Antibody Fv variants against the J domain of diphthamide biosynthesis protein 4

The binder covers a mostly helical surface on the J domain of diphthamide biosynthesis protein 4 from Gibberella zeae. Two adjacent leucines form a hydrophobic patch between two histidines, followed in sequence by a more polar stretch with an aspartate, a lysine and an asparagine.

Target sequence: THYQVLNITSALLDTQHDSTPLIKRAYHRALLRNHPDKVANSDPSSVFFTVDQITTALNVLSSPSARVAYDAAL

Starting Fv: VH: QVQLVQSGAEVKKPGASVKVSCKAFGYTFTSSVIHWVRQAPGQGLEWVGWIVPKNGRTNYAQKFQGRVTMTRDTSISTAYMELSRLRSDDTAVYYCARRAVEVDSGILDVYWGQGTMVTVSS VL: DIQMTQSPSSVSASVGDRVTIACRASQSISISLNWYQQRPGKAPQLLIYAASFLVSGVPSRFSGSGSGTDFTLTINSLQPEDFATYYCQQSSTLTVTFGGGTKLEIK

All structures and changes in binding described here are computed by a model that evaluates predicted interfaces, and none is measured. Binder residues are marked HC (heavy chain) or LC (light chain) and numbered sequentially along each chain; unmarked residues belong to the target. Each trial is made from, and compared with, the reference, meaning the best design so far.

1. Tyrosine goes in place of HC Arg99, which touches His35 and forms a salt bridge with Asp37, and valine in place of LC Ile31, which rests against Leu31 and Val51. The variant is a far poorer predicted binder. It cannot be placed reliably on the target. Loss of the salt bridge is a plausible cause, though the trial does not separate the two mutations.

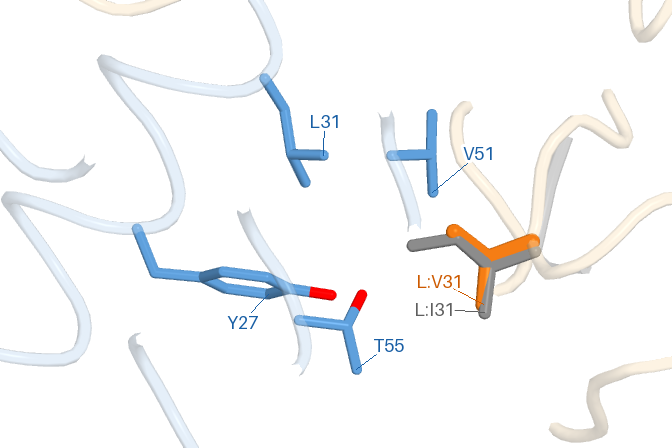
Valine in place of LC Ile31, overlaid on the earlier design's pose near Leu31 and Val51, with the old side chain gray, the new one orange and target residues blue. Throughout, dashed lines are the polar contacts of just the one model drawn; the discussion ignores those that don't recur across predictions.

2. This trial puts serine in place of LC Tyr49 and valine in place of LC Phe53. The framework tyrosine hydrogen-bonds to His28 and touches Leu32, while the CDR-L2 phenylalanine meets Tyr27, His28 and Leu31. The result is a poorer predicted binder. Its pose is uncertain, but two small side chains probably cannot cover the helix as the rings do.

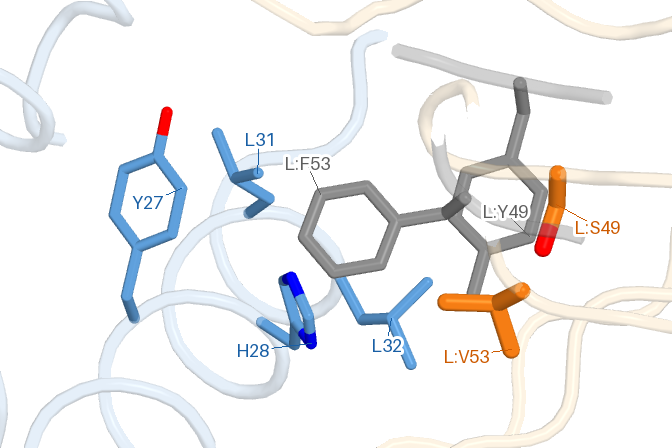
Serine in place of LC Tyr49 and valine in place of LC Phe53, with Tyr27, His28, Leu31 and Leu32.

3. In CDR-H2, phenylalanine stands in place of HC Trp50, which lies against Ala40. Predicted binding is about the same, and the reference stays. Phenylalanine also reaches Ala40, suggesting that a single ring is enough for so small a partner.

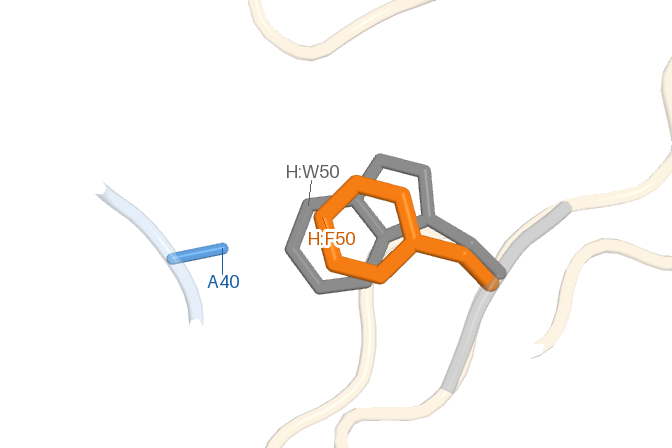
Phenylalanine in place of HC Trp50, beside Ala40.

4. Arginine goes in place of LC Ser91, a CDR-L3 residue that only grazes Pro36. The variant is a comparable predicted binder and is not kept. The arginine contacts Pro36 and forms a salt bridge with Asp37, while HC Lys54 gains a hydrogen bond to the Asn41 backbone. Since Asp37 already pairs with HC Arg99, a second positive charge may add little.

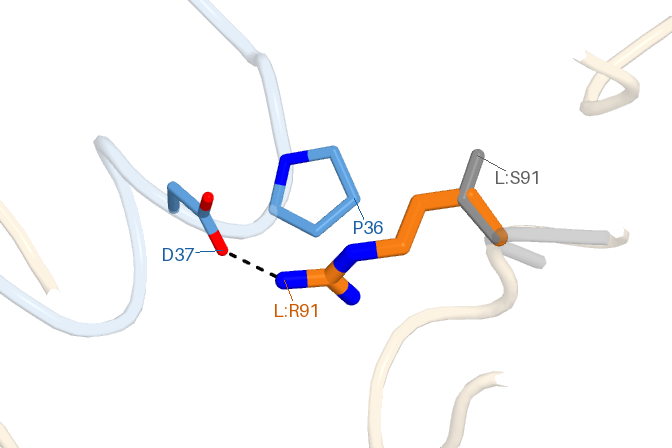
Arginine in place of LC Ser91, with Pro36 and Asp37.

5. The mutation is threonine in place of HC Val103, which sits in CDR-H3 against Leu32 and Arg33. This makes a poorer predicted binder. Threonine keeps both contacts and also reaches Arg29. The two side chains are similar in shape, so the likely cost is a hydroxyl replacing a methyl beside nonpolar surface.

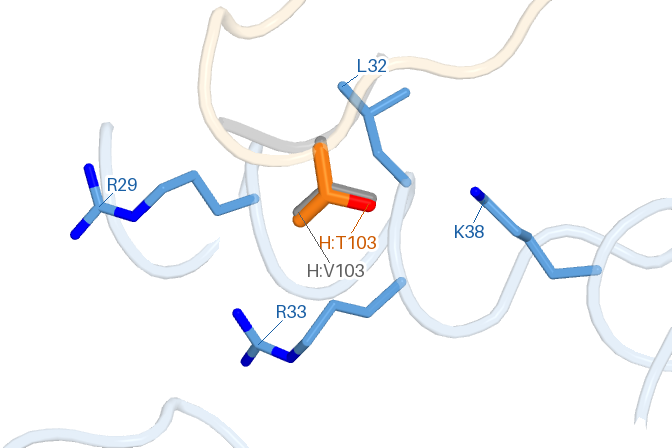
Threonine in place of HC Val103, among Arg29, Leu32, Arg33 and Lys38.

6. Arginine in place of HC Asn55, which has no stable target contact, accompanies leucine in place of LC Phe53, which touches Tyr27, His28 and Leu31. Together they give a poorer predicted binder. The arginine finds no lasting partner, the leucine retains only His28, and LC Tyr49 loses its hydrogen bond and packing with His28. These losses point to the missing ring, although neither mutation is tested alone.

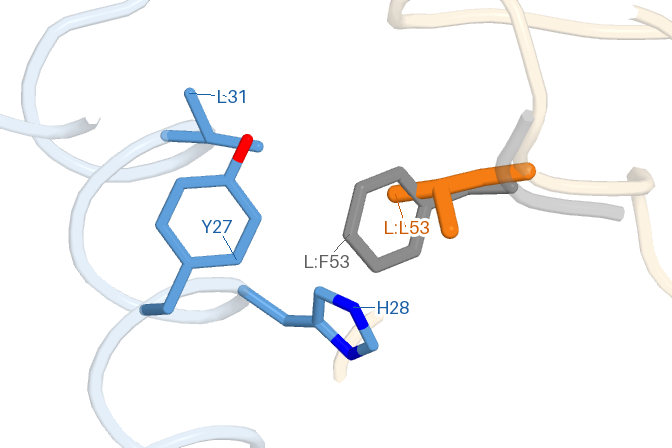
Leucine in place of LC Phe53, near Tyr27, His28 and Leu31.

7. Tyrosine goes in place of LC Phe53, adding a hydroxyl to the ring that meets Tyr27, His28 and Leu31. The variant is a better predicted binder and becomes the reference. The new ring keeps His28 and Leu31 but leaves Tyr27, and LC Tyr49 loses contact with Leu32. The contacts do not explain the gain; a polar tip may suit a partly exposed position.

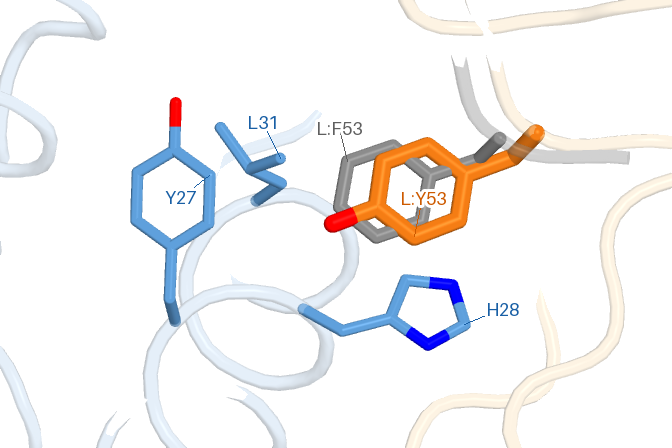
Tyrosine in place of LC Phe53, near Tyr27, His28 and Leu31.

8. In CDR-H1, asparagine stands in place of HC Thr30, which just brushes Asn41. Predicted binding hardly moves, so threonine stays. Asparagine is just as marginal to Asn41, and this swap of small polar residues probably lies too far out to matter.

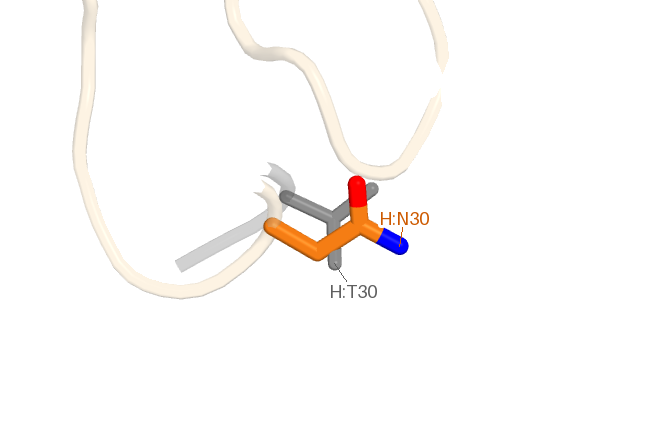
Asparagine in place of HC Thr30, with no target residue close enough to draw.

9. Isoleucine goes in place of HC Val101, a CDR-H3 residue that nestles among Leu32, His35 and Lys38 and hydrogen-bonds to Lys38 through its own backbone. A better predicted binder results, and it becomes the reference. Isoleucine preserves all these contacts, while HC Leu108 loses touch with His35. The extra carbon probably fills the same space more fully.

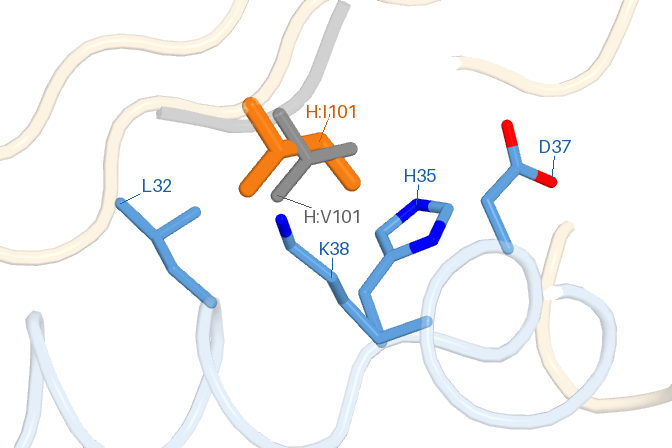
Isoleucine in place of HC Val101, with Leu32, His35, Asp37 and Lys38.

10. Two CDR-H3 mutations come together: tyrosine in place of HC Arg99, the partner of His35 and Asp37, and phenylalanine in place of HC Leu108, which touches Leu32. The variant is a poorer predicted binder. Tyrosine still meets both partners but forms no salt bridge, and phenylalanine contacts Leu32 and His35. As in trial 1, the lost charge pair is a likely cause, but the accompanying mutation may contribute.

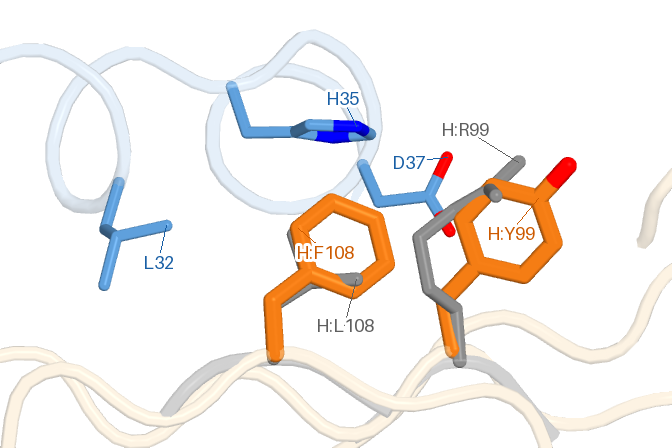
Tyrosine in place of HC Arg99 and phenylalanine in place of HC Leu108, with Leu32, His35 and Asp37.

11. This trial has isoleucine in place of HC Leu108, which leans on Leu32. It yields a poorer predicted binder. Isoleucine still touches Leu32, so the contacts offer no explanation. Branching nearer the backbone may fit the loop less comfortably.

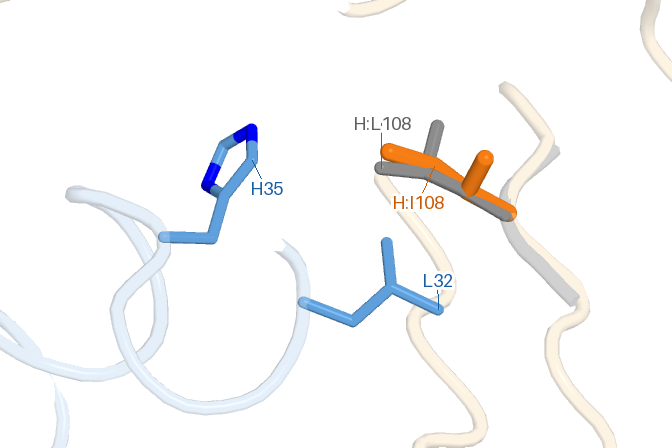
Isoleucine in place of HC Leu108, beside Leu32 and His35.

12. Arginine goes in place of HC Val103, which in the current reference contacts Arg29, Leu32 and Arg33. The variant is a much poorer predicted binder. The new side chain holds no stable contact, although LC Ile31 picks up Tyr27. A long, positive residue is probably crowded and repelled by the two target arginines. Together with trial 5, this suggests a site for a compact nonpolar group.

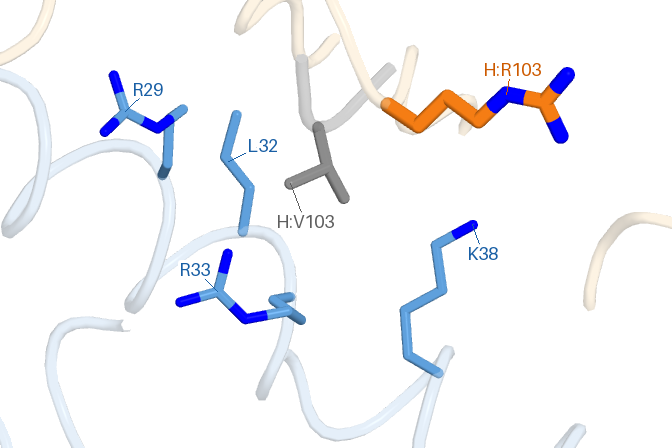
Arginine in place of HC Val103, with Arg29, Leu32, Arg33 and Lys38.

13. Valine in place of LC Ile31 is paired with tyrosine in place of LC Ser92. The CDR-L1 isoleucine touches Leu31 and Val51, and the CDR-L3 serine only skims Pro36. The pair makes a better predicted binder, and both mutations enter the reference. Tyrosine lies against Val51 and hydrogen-bonds to Asp52, valine keeps only Leu31, and LC Tyr53 loses Leu31. The new ring plausibly more than replaces the lost Val51 contact, but neither mutation is isolated.

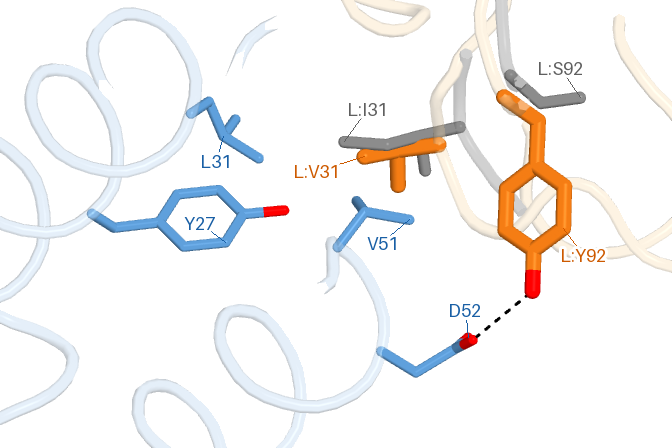
Valine in place of LC Ile31 and tyrosine in place of LC Ser92, with Leu31, Val51 and Asp52.

14. Two starting residues return: valine in place of HC Ile101, which contacts Leu32, His35 and Lys38, and phenylalanine in place of LC Tyr53, which now touches only His28. This is a poorer predicted binder. Valine keeps the same partners and makes a backbone hydrogen bond to Lys38 that the current reference lacks. Phenylalanine regains Tyr27 and Leu31, and HC Leu108 regains His35. Meanwhile HC Lys54 loses its hydrogen bond to Asn41, HC Val103 leaves Arg29, and LC Tyr49 loses the Leu32 contact it has recovered in the reference. The contacts are mixed, but the outcome agrees with trials 7 and 9.

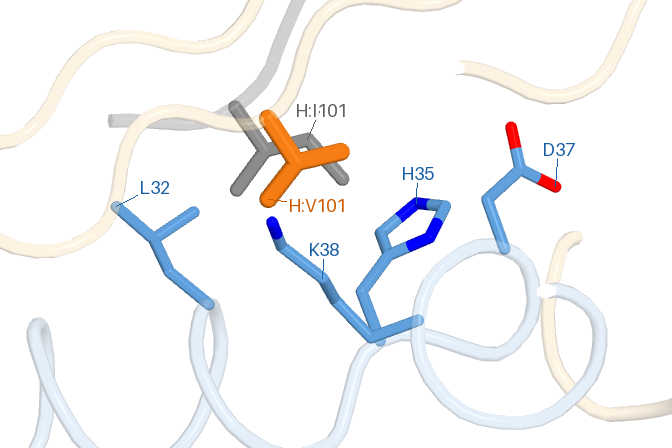
Valine in place of HC Ile101, with Leu32, His35, Asp37 and Lys38.

15. Threonine stands in place of LC Tyr49, which hydrogen-bonds to His28 and lies against both His28 and Leu32. The outcome is a far poorer predicted binder. Threonine makes no lasting target contact, and His35 loses HC Arg99 while gaining HC Leu108. The short side chain presumably cannot span the gap from the framework, despite having a hydroxyl.

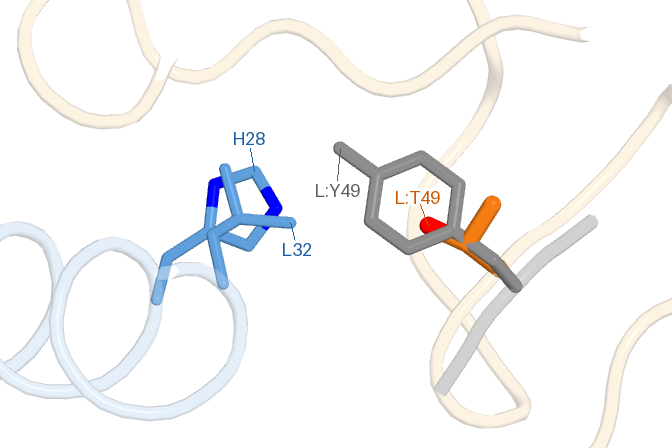
Threonine in place of LC Tyr49, with His28 and Leu32.

16. Histidine goes in place of HC Ile107, a CDR-H3 residue in glancing contact with Leu32. The variant is neither a better nor a poorer predicted binder, and isoleucine remains. Histidine also scarcely reaches Leu32, so this side chain seems to contribute little to the interface.

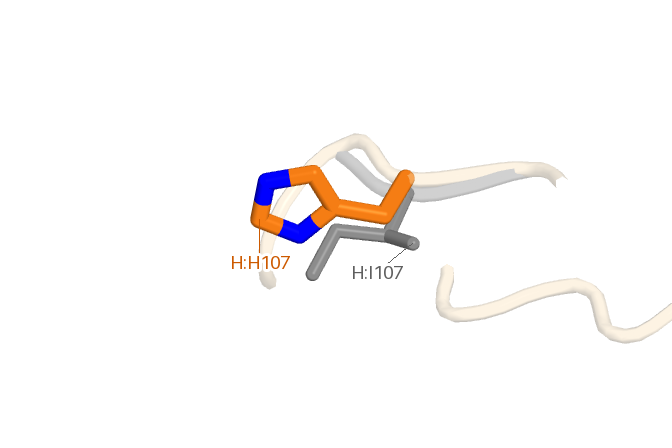
Histidine in place of HC Ile107, with no target residue near enough to show.

17. In CDR-L1, threonine goes in place of LC Ser32, which lightly touches Val51. Predicted binding is essentially unchanged, and the reference stands. Threonine settles more closely against Val51, but the added methyl apparently offers too little to register.

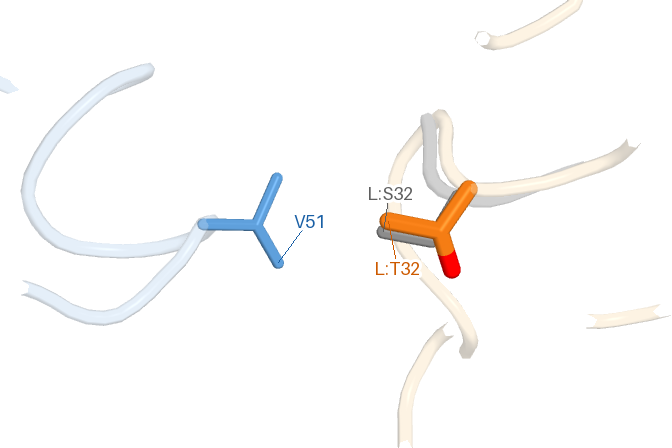
Threonine in place of LC Ser32, beside Val51.

The best design in the series is that of trial 13, a far better predicted binder than the start, with a confidently modelled interface. It carries HC Ile101, LC Val31, LC Tyr53 and LC Tyr92.

Final Fv: VH: QVQLVQSGAEVKKPGASVKVSCKAFGYTFTSSVIHWVRQAPGQGLEWVGWIVPKNGRTNYAQKFQGRVTMTRDTSISTAYMELSRLRSDDTAVYYCARRAIEVDSGILDVYWGQGTMVTVSS VL: DIQMTQSPSSVSASVGDRVTIACRASQSISVSLNWYQQRPGKAPQLLIYAASYLVSGVPSRFSGSGSGTDFTLTINSLQPEDFATYYCQQSYTLTVTFGGGTKLEIK

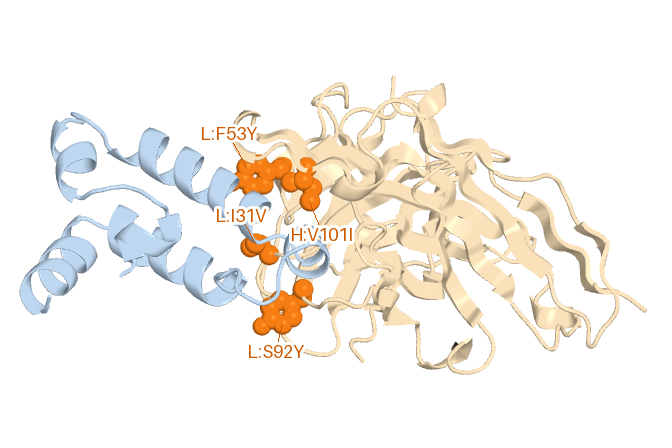
The final complex, with the target pale blue, the binder pale orange and side chains that differ from the start as orange spheres.

The predictions favor closely fitted aliphatic side chains around Leu32: isoleucine at HC 101, valine at HC 103 and leucine at HC 108. They also favor tyrosines at LC 49 and LC 53 against His28. Paired mutations suggest, less directly, that Asp37 is best met by arginine at HC 99, and support tyrosine at LC 92, alongside LC Val31, to reach Val51 and Asp52. In the final model, CDR-H2 covers Ala40 and Asn41 with nonpolar contacts and hydrogen bonds to the target backbone, and either tested aromatic serves at HC 50.

The predictions disfavor a short side chain at LC 49, isoleucine at HC 108, and a polar or especially a positive residue at HC 103, between Arg29 and Arg33. The mutations tried at HC 30, HC 107, LC 32 and LC 91 leave predicted binding about the same, even where they add contacts.